A face of β-strands poses a problem in matching chemistry: a binder has to cover aliphatic and aromatic side chains while accommodating the charged groups and exposed backbone around them. Here the face belongs to Enhancer of rudimentary homolog, and the binder is a helical minibinder of 89 residues. All structures and binding outcomes below come from computation, and none has been measured.

Target sequence: MSDKVHTILLVQPNRRPESRTYGDFEHVDDALEGVCKFYEEQLKRQNPHHEQITYDISQLFDFVDSLTDLVILVFRKSSESYEPQNKDWIKEKIYHLLKKQAGGN

Starting binder: QLAKELDKFRGMEPERLRKIVRGLSRNPEIRGWFIVYLYLALIANFGAKEEEEYEEALRYVEEAYEEGYLSKEEYEEAKRIVEEARKRQ

Backbone model:
Amino acid sequence: MSDKVHTILLVQPNRRPESRTYGDFEHVDDALEGVCKFYEEQLKRQNPHHEQITYDISQLFDFVDSLTDLVILVFRKSSESYEPQNKDWIKEKIYHLLKKQAGGN
Amino acid sequence: QLAKELDKFRGMEPERLRKIVRGLSRNPEIRGWFIVYLYLALIANFGAKEEEEYEEALRYVEEAYEEGYLSKEEYEEAKRIVEEARKRQ
């Protein structure tokens, strides 16, 4: 259970500037799930006849590395600003989130 | 065209954009083109609070170009956006 922390996801999936977009979320975990869902939507487009989408975490991390740009911005009351977090941080937090969901461990 | 992409941020409050730019400015390893894109969105959509913000935006555009985050075409367009916003003020 995460505290409410306004979180912004900035992404440029490919080299075209018009691919740039953002989303905002009430919790950090929601933004991390947003990254996972972004990959899942790509898999659905690439495999439109598959009933369910499955992937190894290494495939997800390769996807994250393939994005031209990716940053998550986490609001900090102490500085009244958004602290940016890089791909390595994002991958570590996704690993923890998915491990927790899969096993409860 | 960069100018059309900045319209995506018209729904974000200008003070929120300033808080984002503040955070990116403190993190040079991450800010890349993001600080340019968001600062330009702030300026183009809402205008600068003071003349110094135009100069600061231009410095970030120059830095991003020098570090390889902007093509020459993007660099020139970014500079035009700042100067056009400055003229409207």
């Amino acid at each position: 259970m995460s505290d409410k922390v306004h979180t912004i996801l900035l992404v440029q999936p490919n080299r075209r500037p018009e691919s740039r977009t953002y989303g905002d979320f009430e919790h950090v975990d929601d933004a991390l799930e947003g990254v996972c869902k972004f990959y899942e939507e790509q898999l659905k487009r690439q495999n439109p006849h598959h009933e369910q989408i499955t992937y190894d975490i290494s495939q997800l991390f390769d996807f994250v590395d393939s994005l031209t740009d990716l940053v998550i911005l986490v609001f900090r009351k102490s500085s009244e600003s958004y602290e940016p977090q890089n791909k390595d941080w994002i991958k570590e937090k996704i690993y923890h989130l998915l491990k927790k969901q899969a096993g409860g461990n | 065209q960069l100018a059309k992409e900045l319209d995506k941020f018209r729904g974000m409050e200008p003070e929120r954009l300033r808080k984002i730019v503040r955070g990116l400015s403190r993190n040079p390893e991450i800010r890349g083109w993001f600080i340019v894109y968001l600062y330009l969105a702030l300026i183009a959509n809402f205008g600068a609070k003071e003349e110094e913000e135009y100069e600061e935006a231009l410095r970030y555009v120059e830095e991003a170009y020098e570090e390889g985050y902007l093509s020459k075409e993007e660099y020139e367009e970014a500079k035009r956006i700042v100067e056009e916003a400055r003229k409207r003020q």

Each step edits the current lead, the best design so far, and is judged against it. Edits always name binder residues.

Problem 1. The starting design is the current lead. What does K19P, in helix 2, do?

Solution. Predicted affinity falls sharply. Lysine lies against target F75, E80 and Y82 and forms a salt bridge with E80. Proline keeps the backbone hydrogen bond to Y82 and touches target S81, but gives up F75 and E80. Its ring may also strain the helix.

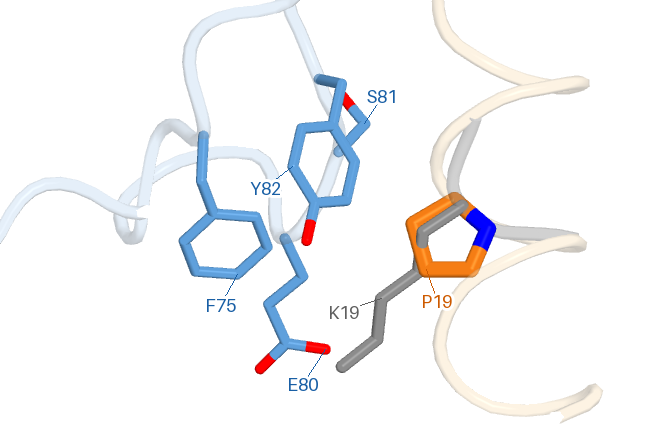
K19P with target F75, E80, S81 and Y82, showing the old side chain in gray, the new in orange and the target's residues in blue. Here and below, any dashes link polar atoms that lie close in one sampled model; a bond that most other predictions lack is treated as absent in the text.

Problem 2. How does L24F, also in helix 2, fare?

Solution. Predicted binding is about the same. Either side chain covers target L73 and P84, so the larger ring seems to add little. Elsewhere, a hydrogen bond to target R20 appears, while those from binder R16 and R26 go.

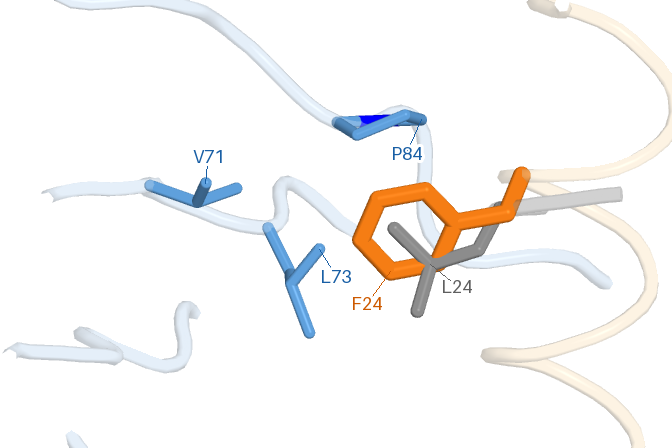
L24F beside target V71, L73 and P84.

Problem 3. What follows from W33K in helix 3?

Solution. The design holds level in silico. Tryptophan's hydrogen bonds to target Q12 and D69 disappear, and lysine rests against the similarly charged target R20. The contacts do not explain why this is tolerated.

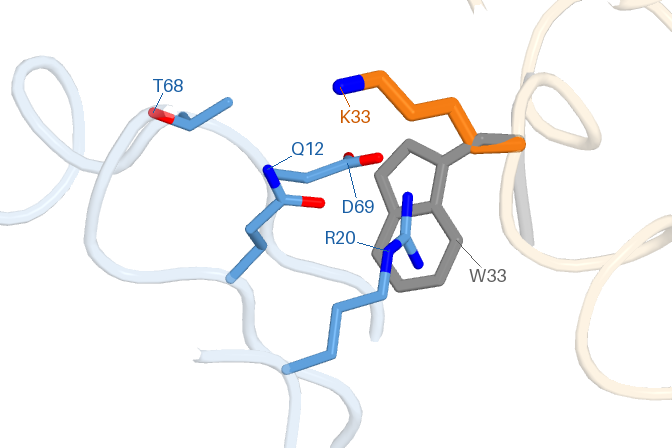
W33K with target Q12, R20 and D69.

Problem 4. Does F34Q, next along helix 3, change the prediction?

Solution. Hardly at all. Phenylalanine touches target L10, D69 and V71, whereas glutamine stays against L10 and hydrogen-bonds to D69. The polar bond may make up for the lost nonpolar contact.

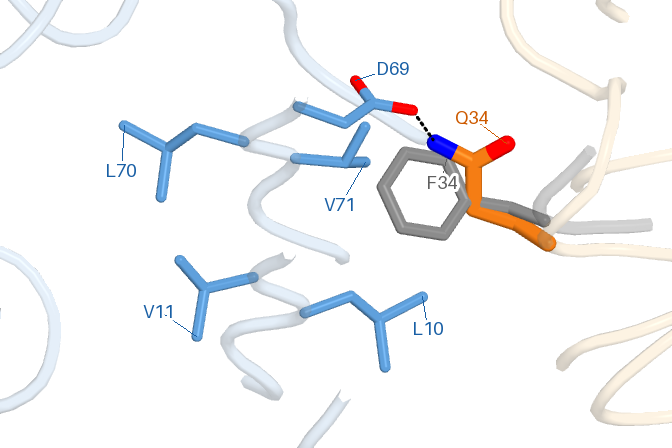
F34Q near target L10, D69 and V71.

Problem 5. What is the effect of Y37S, a turn further on?

Solution. The variant is predicted to bind worse. Tyrosine leans on target R20, while serine makes no lasting contact, and binder W33 loses its hydrogen bond to target D69. Serine is probably too short to reach the arginine.

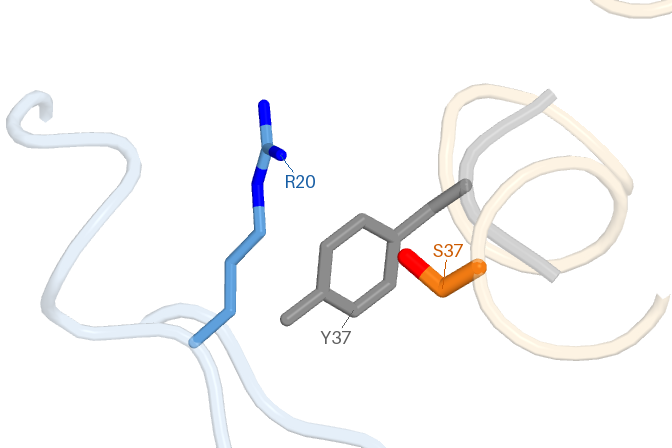
Y37S and target R20.

Problem 6. How does the design respond to G23I in helix 2?

Solution. By the model, it is far less likely to bind. Glycine just grazes target S81, Y82 and P84. The variant cannot be placed reliably, so its contacts are unknown, but a branched side chain plausibly has no room where the helix passes the strand.

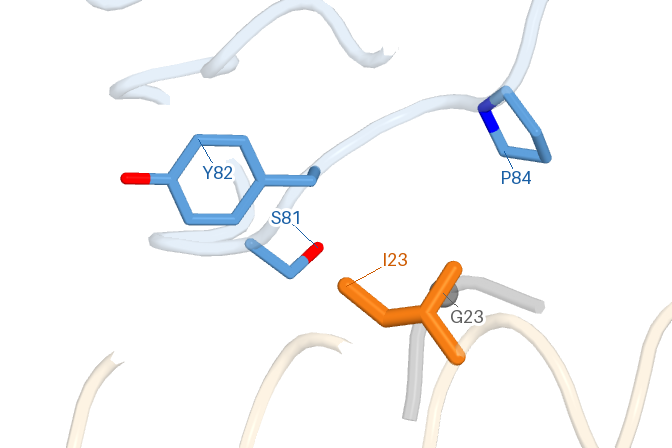
G23I with target S81, Y82 and P84.

Problem 7. What happens with M12A, in the loop after helix 1?

Solution. It underperforms in silico. Methionine lies on the ring of target Y22, which alanine scarcely reaches, and binder R16 loses its hydrogen bond to target Y82. Covering Y22 appears to take a longer nonpolar side chain.

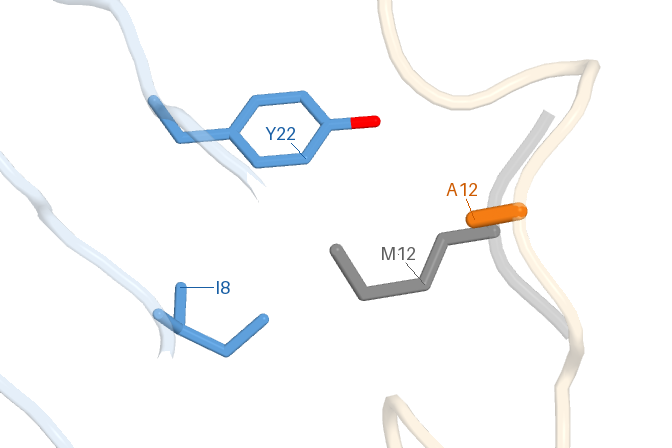
M12A beside target I8 and Y22.

Problem 8. How does K19H compare with the current lead?

Solution. The two are about even in the model. Histidine retains the contacts with target F75, E80 and Y82, including the backbone bond, but lacks the salt bridge. That bridge therefore looks dispensable, and proline's penalty more likely came from helix strain or lost packing.

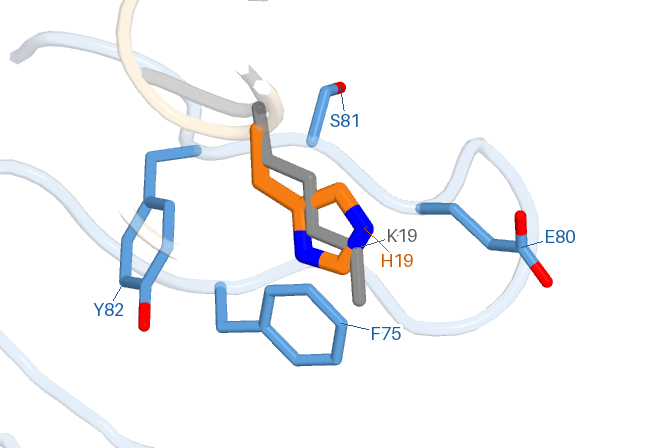
K19H among target F75, E80 and Y82.

Problem 9. What does the pair M12L/Y37Q do?

Solution. Predicted affinity stays roughly where it was. Leucine takes over the contact with target Y22, while glutamine only brushes target R20. Both edits could be neutral, or a gain could be hiding a loss.

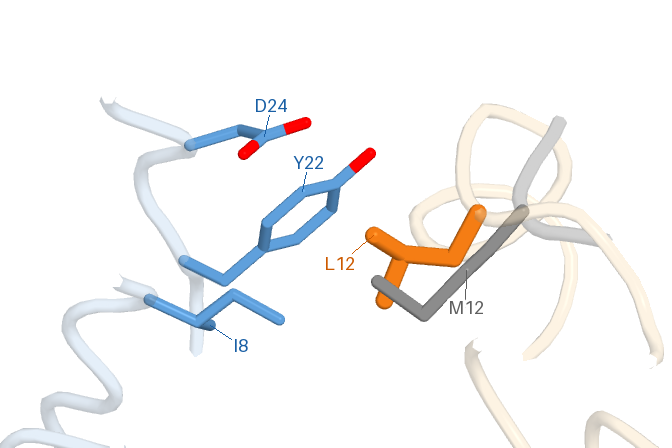
M12L with target I8, Y22 and D24.

Problem 10. What comes of R16G/R22M, both in helix 2?

Solution. The design is predicted to bind far worse. Binder R16 had met target H6, I8 and Y82, hydrogen-bonding to the last, and binder R22 had bonded to the backbone of target E80. No dependable structure emerges for the variant. Glycine may loosen the helix, and methionine's side chain cannot donate a hydrogen bond, but this step does not separate the two.

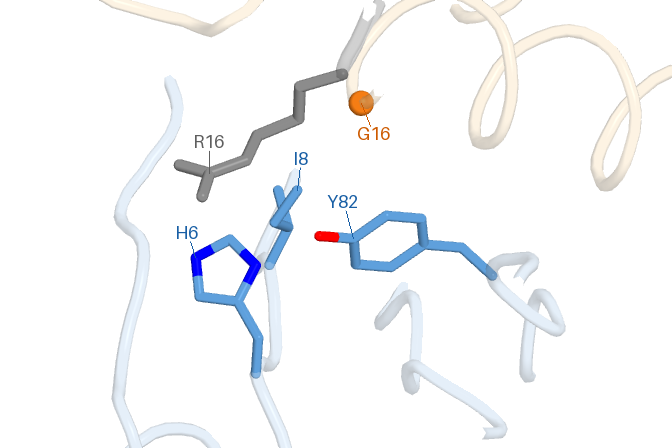
R16G near target H6, I8 and Y82.

Problem 11. What comes of R16T/R22K, at the same positions?

Solution. Predicted affinity rises, and this becomes the current lead. Threonine touches only target Y82. Lysine stays against target S81 and hydrogen-bonds to the backbone of S79 instead of E80. Neither arginine seems essential, and keeping a donor at binder position 22 may help, though the credit belongs to the pair.

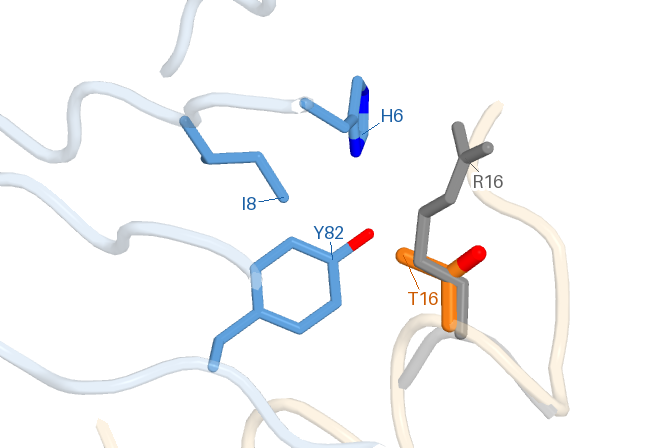
R16T near target H6, I8 and Y82.

Problem 12. On this new background, how does T16F/F34Y perform?

Solution. It underperforms by a wide margin in silico. Phenylalanine at 16 makes only glancing contact with target Y82. Tyrosine at 34 keeps target L10, D69 and V71, loses V11 and bonds to the backbone of L70. Binder K19 also loses its salt bridge. Added bulk at either position may unseat the binder, but neither edit can be singled out.

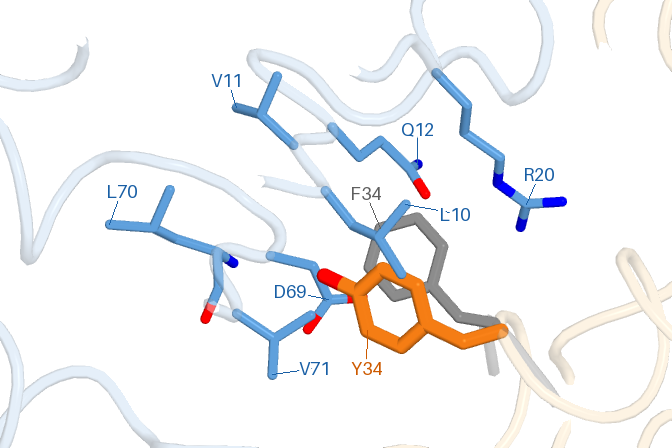
F34Y with target L10, V11, D69, L70 and V71.

Problem 13. What does M12L do as a single edit?

Solution. It outperforms the current lead in silico and is carried forward. Methionine here touches target I8 and Y22, and leucine only Y22, so the contacts do not account for the gain. Y37Q may have masked a benefit in step 9, although the background has also changed.

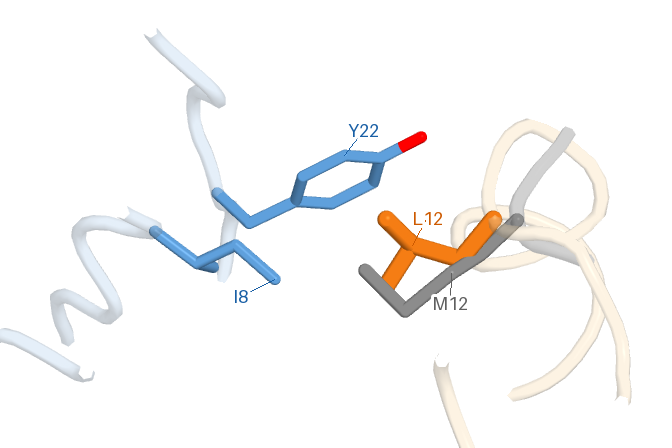
M12L beside target I8 and Y22.

Problem 14. How does I20A, in the middle of helix 2, turn out?

Solution. The model makes it more likely to bind, and the edit is kept. Isoleucine spans target I8, L73 and Y82, while alanine meets only Y82. However, binder F9, L12 and L24 gain contacts with target L10, D24 and L73, respectively. A smaller side chain may let its neighbours settle closer to the sheet.

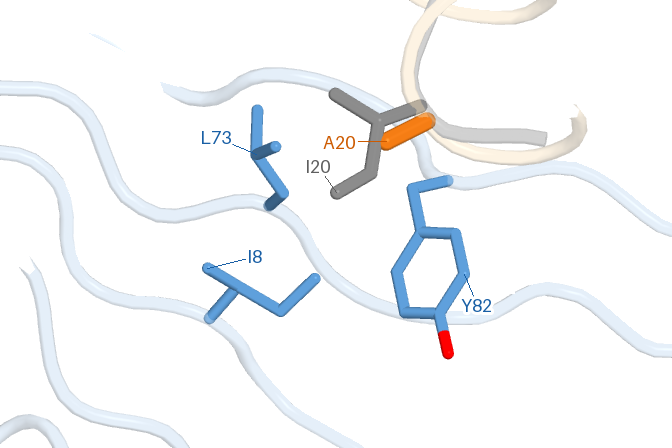
I20A among target I8, L73 and Y82.

Problem 15. Where does Y37L leave the design?

Solution. Modelled binding is essentially unchanged, so tyrosine stays. Leucine still lies against target R20 without tyrosine's hydrogen bond, and binder E5 gains a salt bridge to that arginine as some packing elsewhere lapses. Taken with serine and glutamine, this suggests that reach matters more than an aromatic ring.

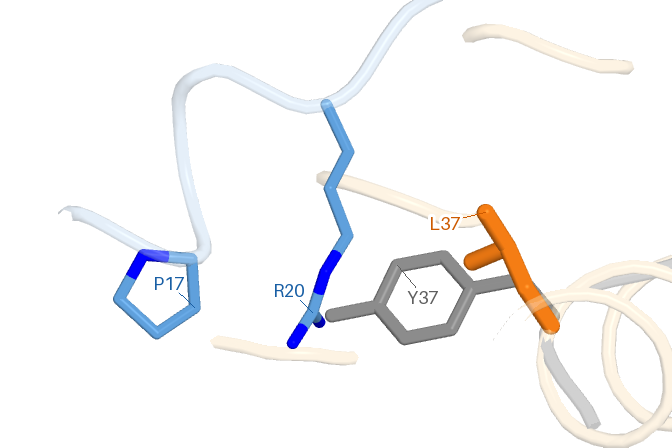
Y37L with target P17 and R20.

Problem 16. What is the result of F34P in helix 3?

Solution. The variant is predicted to bind better and becomes the current lead. Phenylalanine contacted target L10, D69, L70 and V71. Proline merely skims this patch, while binder W33 now reaches L10. Removing the ring or reshaping the helix may seat the tryptophan better, though the contacts offer only a partial explanation.

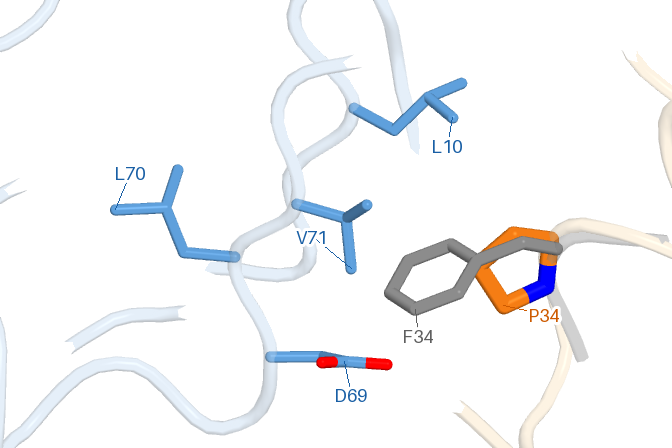
F34P beside target L10, D69, L70 and V71.

Problem 17. How does E5N, in helix 1, fare?

Solution. It roughly ties in silico and is not kept. Both side chains touch target E18, and asparagine adds a hydrogen bond to the backbone of target P17. That bond may simply replace one to water.

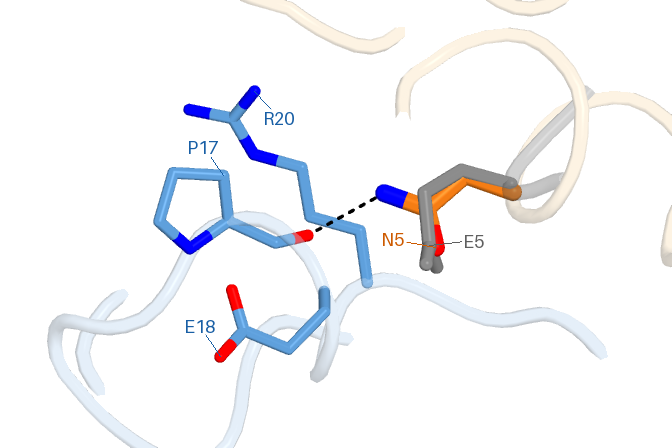
E5N near target P17, E18 and R20.

The best design overall carries M12L/R16T/I20A/R22K/F34P. It is predicted to bind far better than the start, with a confidently modelled interface.

Final binder: QLAKELDKFRGLEPETLRKAVKGLSRNPEIRGWPIVYLYLALIANFGAKEEEEYEEALRYVEEAYEEGYLSKEEYEEAKRIVEEARKRQ

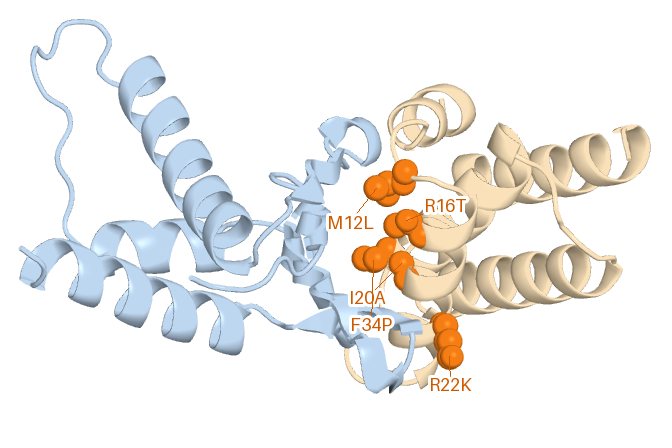
The final complex, with the target pale blue, the binder pale orange and the side chains changed from the start as orange spheres.

The predictions favor a binder that lays helix 2 close to the target's strands. That means glycine at binder position 23, alanine at 20 against target Y82, and leucine or phenylalanine at 24 over target L73 and P84. Lysine or histidine suits position 19, whose backbone bonds to target Y82, and threonine at 16 is favored together with lysine at 22.

Beyond that helix, they favor leucine at binder position 12 on target Y22, a side chain at 37 long enough to reach target R20, and proline at 34. Binder W33 makes broad contact, yet lysine was tolerated there in the starting design. The predictions argue against proline at 19, isoleucine at 23, very short side chains at 12 or 37, and the pairings of glycine 16 with methionine 22 and phenylalanine 16 with tyrosine 34. Close fit appears to matter more to this target than any single hydrogen bond or salt bridge.